# Mutating an antibody Fv against quinol monooxygenase YgiN

Target, quinol monooxygenase YgiN from Pseudomonadota: MIVRTACLEGTVKPEDIDRFDAFIASEVVPLMKRFPGVRSVRVMRAQAVEDNGPMLHMTFESVYDTVDAMDHAFAHPVRQMLKRKMAEAMPLFEGRLFHITQKLLADEPVLATPELRGTDGSQES

Starting Fv: VH: QVQLVQSGAEVKKPGASVKVSCKASGYTFTSFSLNWVRQAPGQGLEWMGEIWPYFGFAYYDEKFQGRVTMTRDTSISTAYMELSRLRSDDTAVYYCARLPSIRRFVLAYWGQGTTVTVSS VL: DIQMTQSPSFLSASVGDRVTITCRASQSISNYLAWYQQKPEKAPKRLIYKASNLFSGVPSRFSGSGSGTEFTLTISSLQPEDFATYYCQQRYKKPWTFGQGTKLEIK

This is the structural model for those sequences.
Amino acid sequence: MIVRTACLEGTVKPEDIDRFDAFIASEVVPLMKRFPGVRSVRVMRAQAVEDNGPMLHMTFESVYDTVDAMDHAFAHPVRQMLKRKMAEAMPLFEGRLFHITQKLLADEPVLATPELRGTDGSQES
Amino acid sequence: QVQLVQSGAEVKKPGASVKVSCKASGYTFTSFSLNWVRQAPGQGLEWMGEIWPYFGFAYYDEKFQGRVTMTRDTSISTAYMELSRLRSDDTAVYYCARLPSIRRFVLAYWGQGTTVTVSS
Amino acid sequence: DIQMTQSPSFLSASVGDRVTITCRASQSISNYLAWYQQKPEKAPKRLIYKASNLFSGVPSRFSGSGSGTEFTLTISSLQPEDFATYYCQQRYKKPWTFGQGTKLEIK
Repeated sequence: MIVRTACLEGTVKPEDIDRFDAFIASEVVPLMKRFPGVRSVRVMRAQAVEDNGPMLHMTFESVYDTVDAMDHAFAHPVRQMLKRKMAEAMPLFEGRLFHITQKLLADEPVLATPELRGTDGSQES
Repeated sequence: QVQLVQSGAEVKKPGASVKVSCKASGYTFTSFSLNWVRQAPGQGLEWMGEIWPYFGFAYYDEKFQGRVTMTRDTSISTAYMELSRLRSDDTAVYYCARLPSIRRFVLAYWGQGTTVTVSS
Repeated sequence: DIQMTQSPSFLSASVGDRVTITCRASQSISNYLAWYQQKPEKAPKRLIYKASNLFSGVPSRFSGSGSGTEFTLTISSLQPEDFATYYCQQRYKKPWTFGQGTKLEIK
């Protein structure tokens, strides 16, 4: 599987963050979900950047089965709709935009251990 | 090295249009916005607008809305600013400029400027 | 739009002098202020970002201060190459307006 990530490296001013987040959630995420063949989408705003790492502000992830599936999706008209909507938010952002295409090596769910009813310990103190 | 190289000087009549180009090199053209700034003779700097080459959309100062169009050709890493219905007070040096990095809210990389003269 | 007003518009000084240029915003811009130097027939050159941070390669005799609506650029000991026009620019809210400039000339 392939993960395509758009990265906003930079700053949205503190007073604009809530408005920026709300616009992304209401106007951008719905369009990301409409790309043909997309398996999942994830948008994350950095809470903190540690160890003097790159100052990523926000990342936009989309998952596809293959590079060919992604290329097919990117030919669909929804891509231009997404670009128009994202462009409406860009006045609030100053920095760098770049993209990464990654091969997904593992995506393993961690199953919760079933909670055991303690007939012994729960009577029990 | 980041370089912004602009097209040559232009002489125009009132009512005409001018299109100035800005060729970028030394960085990924689609990763940063480009700003356009002008300066009339003996006057200060005036911000006109910016374009995000990745999106192909621009934001203009309201003063220029309806007369200015900012575009780009990503295949040759070149941005364009076109100003229509020129007046004598559009005589100026026109610059393209870019931010240096994230978190440094200053225009650090400037083109050499393009002189546009509008005379009857 | 946020208006930026510089003072003085014109300043005459001698090599070795300390000079201060003031920039005032029509509303608070926090610390989102840049300073530029421009010599005749040249593009502007960045000096200071976010009110007080010296851009790399700029001589330490330049300093900036201020927040909110009042900002200053100080040159502690003028050198011959410092005679130029200086501009402030706010980067708080679009459009990114400039001050009208301060021309610093040799006395």

All structures here are modelled, so every effect on binding is a prediction, not a measurement.

## CDR-H2 and the surrounding loops

The first candidate carries H:Y54Q and H:R103K, and it ranks worse than the starting baseline. (H: and L: mark the Fv's heavy and light chains, target residues have no prefix, and each chain is numbered sequentially.) In CDR-H2, H:Tyr54 lies against Lys83, Leu97 and His99 and hydrogen-bonds to His99, whereas glutamine keeps only Leu97. In CDR-H3, H:Arg103 rests on Met55, which lysine only grazes. Losing the ring is the likelier cost, though the two mutations are not separated.

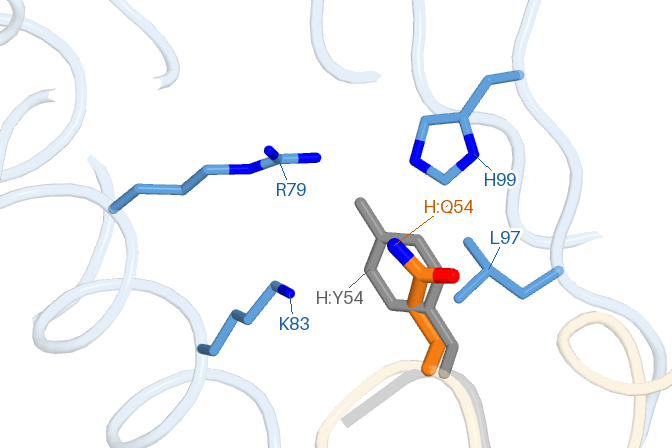
H:Y54Q beside Arg79, Lys83, Leu97 and His99, with the old side chain gray, the new one orange and target residues blue. Each close-up shows one of several predicted models, with close polar atoms joined by dashes; the text follows the consensus of the predictions, so the two can differ.

With L:F55E in CDR-L2, predicted binding is much stronger, and this candidate becomes the baseline. Neither side chain holds a contact with the target. Elsewhere, H:Arg104 gains a salt bridge to Glu9 and packs against Pro54, while H:Phe57, H:Leu99 and H:Ile102 each lose some packing. The added negative charge may influence how the arginine-rich CDR-H3 sits, but the contacts do not explain a gain this large.

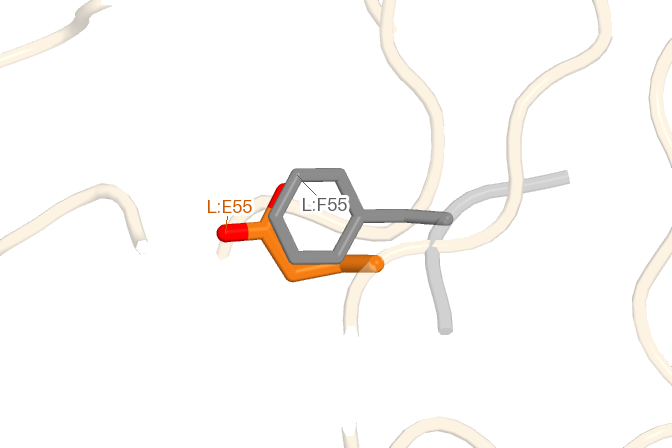
L:F55E, with no target residue near enough to be drawn.

Combining H:Y54N, H:F105Y and L:R91Y makes the modelled interaction far weaker. The candidate cannot be placed reliably on the target, so its contacts are unknown. In the baseline, H:Tyr54 covers Lys83, Leu97 and His99, L:Arg91 forms a salt bridge with Glu94, and H:Phe105 has no lasting contact. Removing both an aromatic anchor and a charge pair plausibly accounts for the loss.

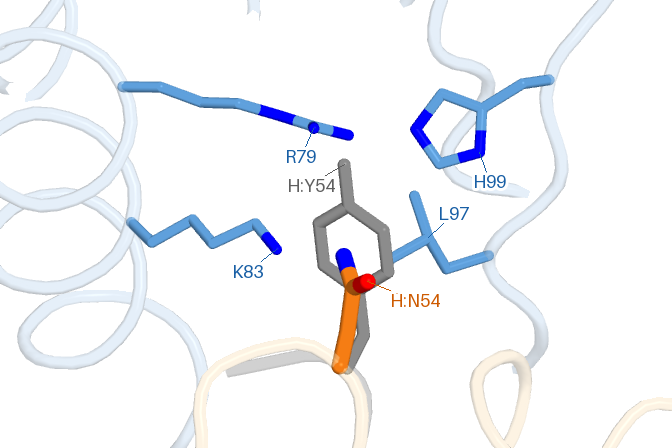
H:Y54N laid onto the baseline's pose, with Arg79, Lys83, Leu97 and His99.

## CDR-H3 at Glu94

H:S101K is predicted to impair binding severely. H:Ser101 donates a hydrogen bond to Glu94, in a target loop. Lysine lies against that glutamate without forming a salt bridge, and H:Arg104 leaves Pro54 as H:Ile102 meets Gly10. A long cationic side chain may be hard to accommodate in a loop that already carries H:Arg103 and H:Arg104, even with an acidic partner nearby.

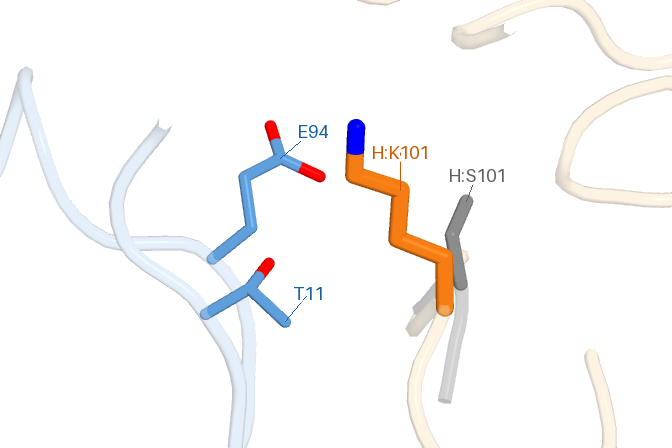
H:S101K with Thr11 and Glu94.

The pair H:L99Q and L:Y32L ranks far worse than the baseline. H:Leu99 only brushes Glu94, while glutamine packs against it and hydrogen-bonds to the Gly95 backbone. In CDR-L1, however, leucine nearly loses the contact that the L:Tyr32 ring makes with Lys13, and H:Arg104 lets go of Glu9 and Pro54. A flat ring suits the long aliphatic stem of a lysine, so its removal may outweigh the new hydrogen bond, although either mutation could be responsible.

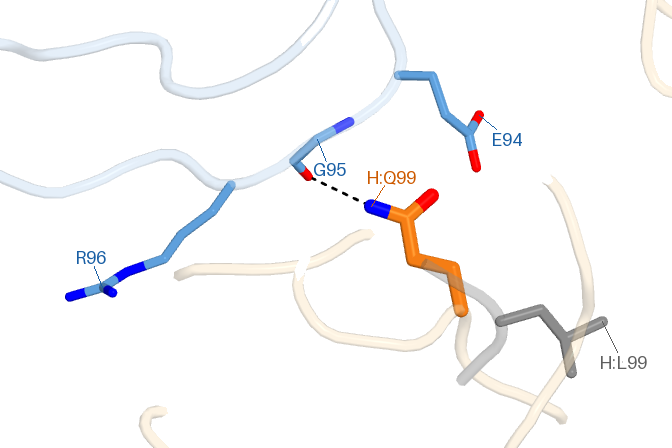
H:L99Q with Glu94, Gly95 and Arg96.

H:S101I leaves predicted binding about the same, and the baseline stands. Isoleucine trades the serine's hydrogen bond for packing against Glu94, and the salt bridge from H:Arg104 to Glu9 disappears. Neither polar contact seems essential. The earlier lysine penalty therefore probably reflects charge or length more than the missing hydroxyl.

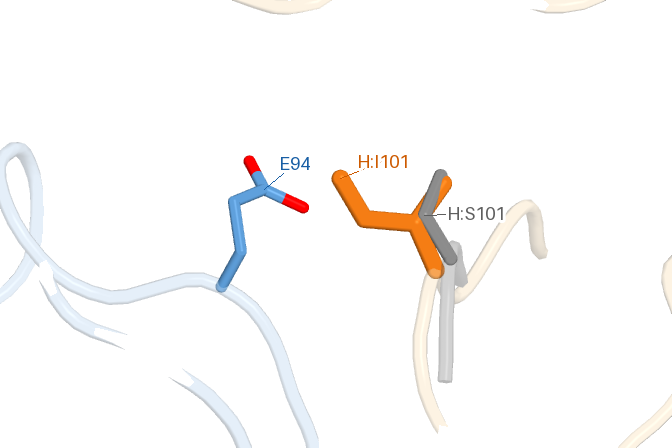
H:S101I next to Glu94.

## The Met90 patch and the length of CDR-H3

Under H:W52I alone, the modelled interaction gets much weaker. H:Trp52 in CDR-H2 sits on Met90 and Phe93, and with isoleucine the Fv has no dependable placement. Because isoleucine is also hydrophobic, this patch appears to need the breadth and reach of the indole ring.

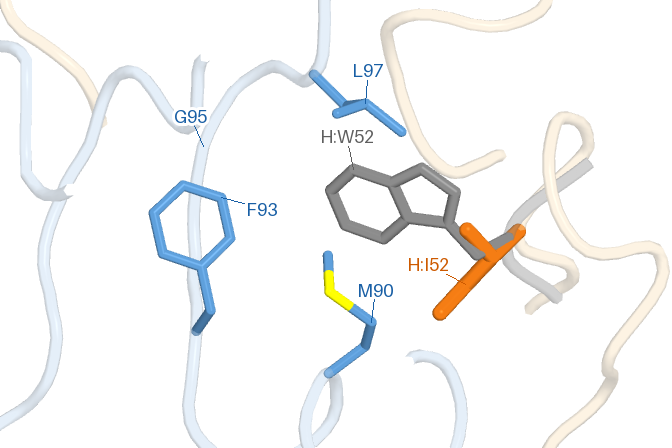
H:W52I with Met90, Phe93, Gly95 and Leu97.

A candidate with H:I102V and H:R103S ranks about level with the baseline and is not kept. Valine preserves the isoleucine's contact with Gly95 and adds Glu9. Serine gives up the arginine's hydrogen bond to Asn52, and H:Arg104 loses Glu9 and Pro54. These arginine contacts seem to contribute little on balance.

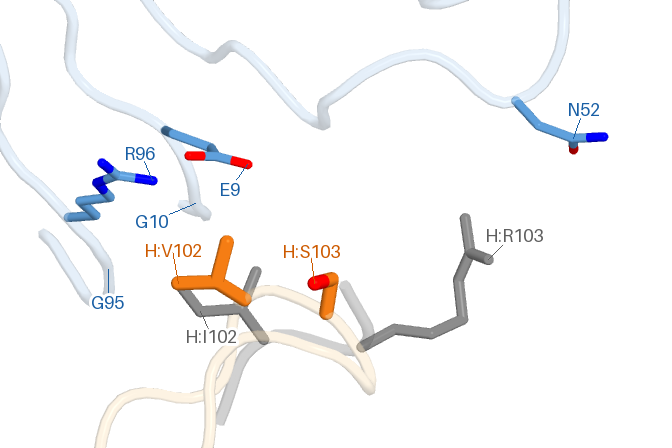
H:I102V and H:R103S with Glu9, Gly10, Asn52, Gly95 and Arg96.

Together, H:S101T and H:V106P are predicted to improve binding, and both enter the baseline. Threonine packs against Glu94 and Gly95 in place of the serine's hydrogen bond. Neither valine nor proline at H:106 engages the target, though proline may restrict the loop's shape. CDR-H2 also gains contacts with a target helix: H:Tyr54 adds a hydrogen bond to Arg79 and a backbone hydrogen bond with Lys83, and H:Phe57 meets Lys83. The gain cannot be assigned to either mutation alone.

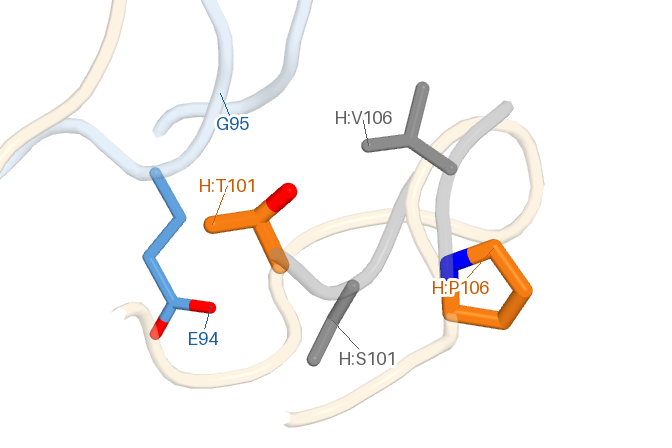
H:S101T and H:V106P with Glu94 and Gly95.

## CDR-L3 and its heavy-chain neighbours

Predicted binding is far weaker with H:S31V, L:Y92H and L:W96R. In CDR-H1, valine keeps the main-chain pairing with Leu97 and packs along Arg96 to Phe98, but lacks the serine hydroxyl that bonds to the Leu97 backbone. Histidine at L:92 hydrogen-bonds to Lys13, yet loses the tyrosine's packing on Lys13 and Glu15 and its hydrogen bond to Glu15. Arginine at L:96 replaces tryptophan's packing on Glu94 with a salt bridge. The recently gained CDR-H2 contacts also vanish, and the combined losses apparently exceed what the new contacts supply.

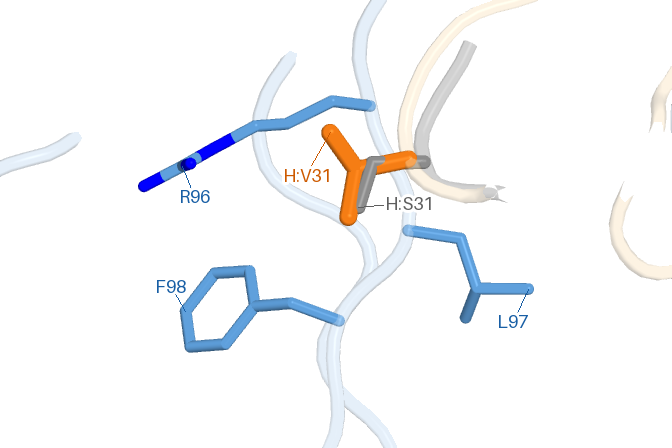
H:S31V along Arg96, Leu97 and Phe98.

H:I102V with L:W96L leaves the modelled interaction essentially unchanged, so the baseline stays. Valine touches Gly95 where isoleucine touches Gly10, and leucine gives up the tryptophan's contact with Glu94. Meanwhile H:Thr101 gains a hydrogen bond to Glu94, and L:Lys94 gains one to the Pro91 backbone. Unlike H:Trp52, this tryptophan looks dispensable, perhaps because its neighbours compensate.

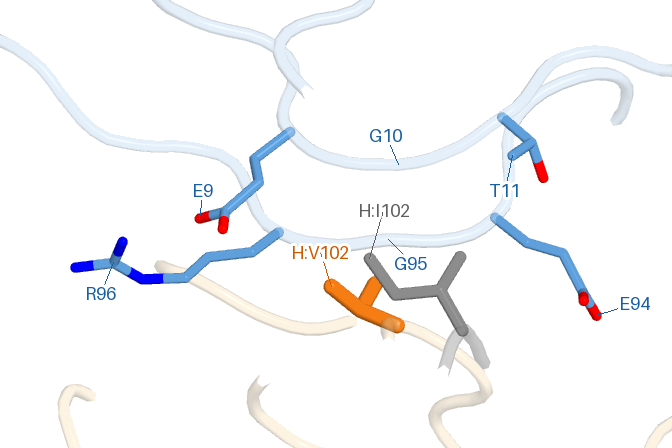
H:I102V among Glu9, Gly10, Thr11, Glu94, Gly95 and Arg96.

The candidate bearing H:E50W, H:T101K and L:Y92M ranks worse. Tryptophan at H:50 packs against Met90 and Pro91, where glutamate only skims Pro91. Lysine at H:101 loses most of the threonine's contact with Glu94 and Gly95. Methionine at L:92 still lies on Lys13 and Glu15 but makes neither of the tyrosine's hydrogen bonds, and the added CDR-H2 contacts with Arg79 and Lys83 go again. This agrees with the earlier losses involving H:Lys101 and the replacement of L:Tyr92, while the effect of H:E50W itself stays unknown.

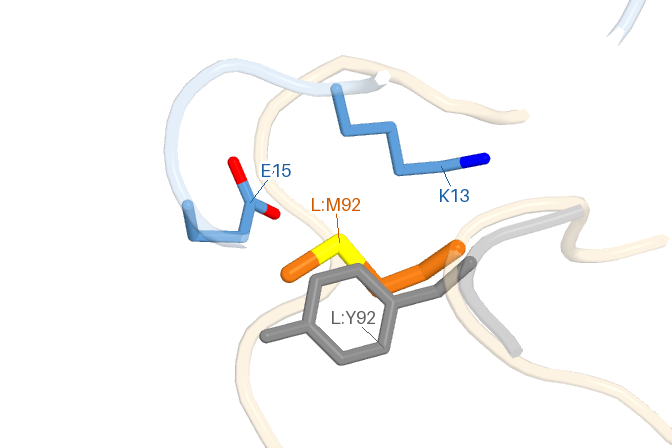
L:Y92M with Lys13 and Glu15.

## Around Lys13 and Glu94

With H:P100I, L:K93D and L:W96L, the modelled interaction gets stronger, and all three mutations join the baseline. L:Lys93 has no stable partner, whereas aspartate forms a salt bridge with Lys13, despite lying near the like-charged Asp16. Isoleucine at H:100 makes only glancing contact, as proline does, but may free the backbone: H:Thr101 now bonds to Glu94 through both backbone and side-chain interactions. Leucine at L:96 again drops the Glu94 contact. Since L:W96L was part of a neutral pair earlier, the other two mutations are the likelier contributors, though neither is tested alone.

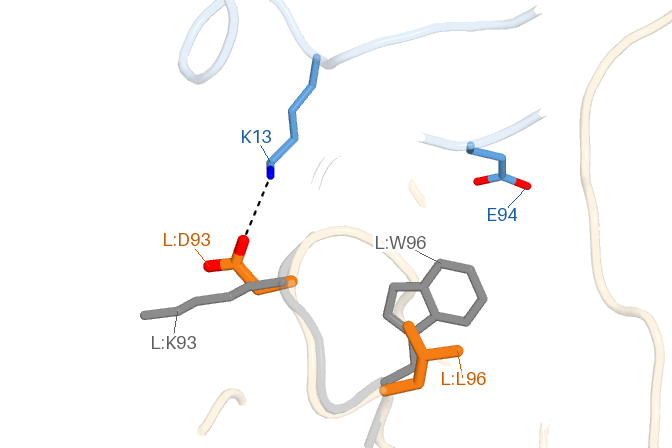
L:K93D and L:W96L with Lys13 and Glu94.

H:T101H is predicted to have little effect on binding and is not adopted. Histidine retains the backbone hydrogen bond with Glu94 and loses the side-chain one, while H:Ile100 settles against Glu94. As with isoleucine at H:101, a hydroxyl appears optional.

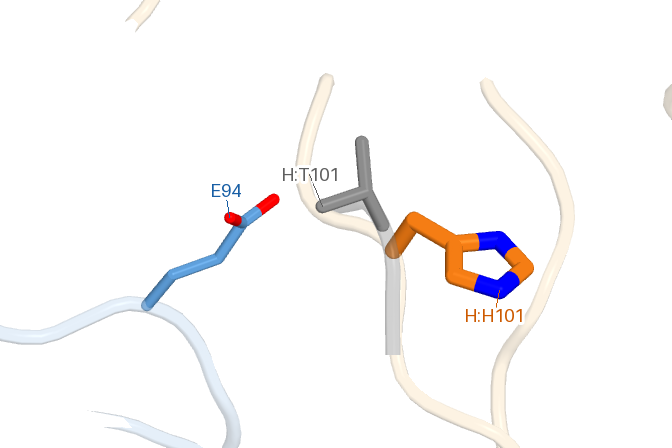
H:T101H next to Glu94.

L:Y32F ranks about the same as the baseline, which keeps its tyrosine. Both rings pack against Lys13, suggesting that the aromatic surface does the work and the hydroxyl adds little.

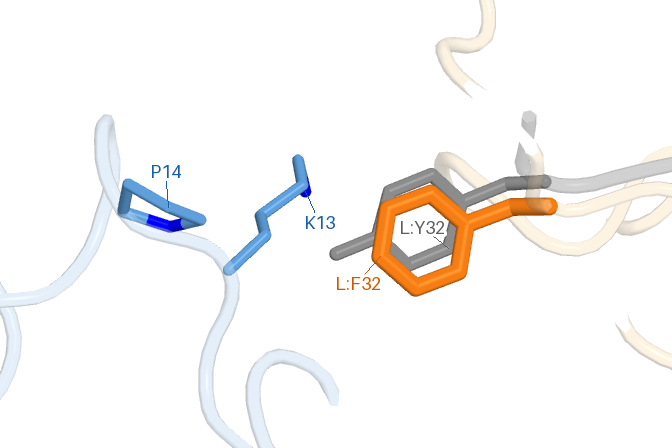
L:Y32F with Lys13 and Pro14.

## The whole interface

The best design carries H:P100I, H:S101T, H:V106P, L:F55E, L:K93D and L:W96L. It ranks far better than the starting Fv, and its interface is modelled with confidence.

Final Fv: VH: QVQLVQSGAEVKKPGASVKVSCKASGYTFTSFSLNWVRQAPGQGLEWMGEIWPYFGFAYYDEKFQGRVTMTRDTSISTAYMELSRLRSDDTAVYYCARLITIRRFPLAYWGQGTTVTVSS VL: DIQMTQSPSFLSASVGDRVTITCRASQSISNYLAWYQQKPEKAPKRLIYKASNLESGVPSRFSGSGSGTEFTLTISSLQPEDFATYYCQQRYDKPLTFGQGTKLEIK

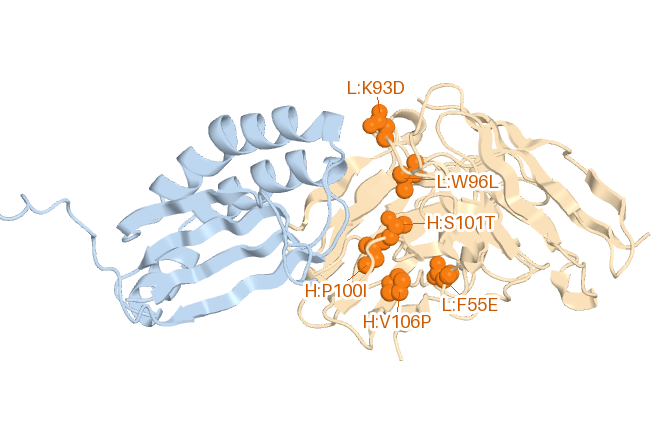
The final complex, with the target pale blue, the Fv pale orange and the side chains that differ from the start as orange spheres.

The predictions favor large aromatics in CDR-H2. H:Trp52 on Met90 and Phe93 has the most direct support, while H:Tyr54, between the Lys83 helix and the Leu97 strand, is replaced only in combinations, both of which rank worse. The untested H:Phe55, H:Phe57 and H:Tyr59 extend this surface over Met86, Ala87, Met90 and Pro91, and H:Ser31 hydrogen-bonds to the Leu97 backbone.

Around Lys13 and Glu15, the preferred set is a ring at L:32, tyrosine at L:92 and probably an acid at L:93. Glu94 pairs with L:Arg91 and accepts serine, threonine, isoleucine or histidine at H:101. There is also latitude at H:102, H:103 and L:96. Away from direct contact, glutamate at L:55 gives the largest predicted gain.

The models argue against lysine at H:101, against shrinking H:Trp52 and, less directly, against giving up the rings of H:Tyr54, L:Tyr32 or L:Tyr92. In these candidates, a new hydrogen bond or salt bridge does not rescue predicted binding when established aromatic packing is lost alongside it.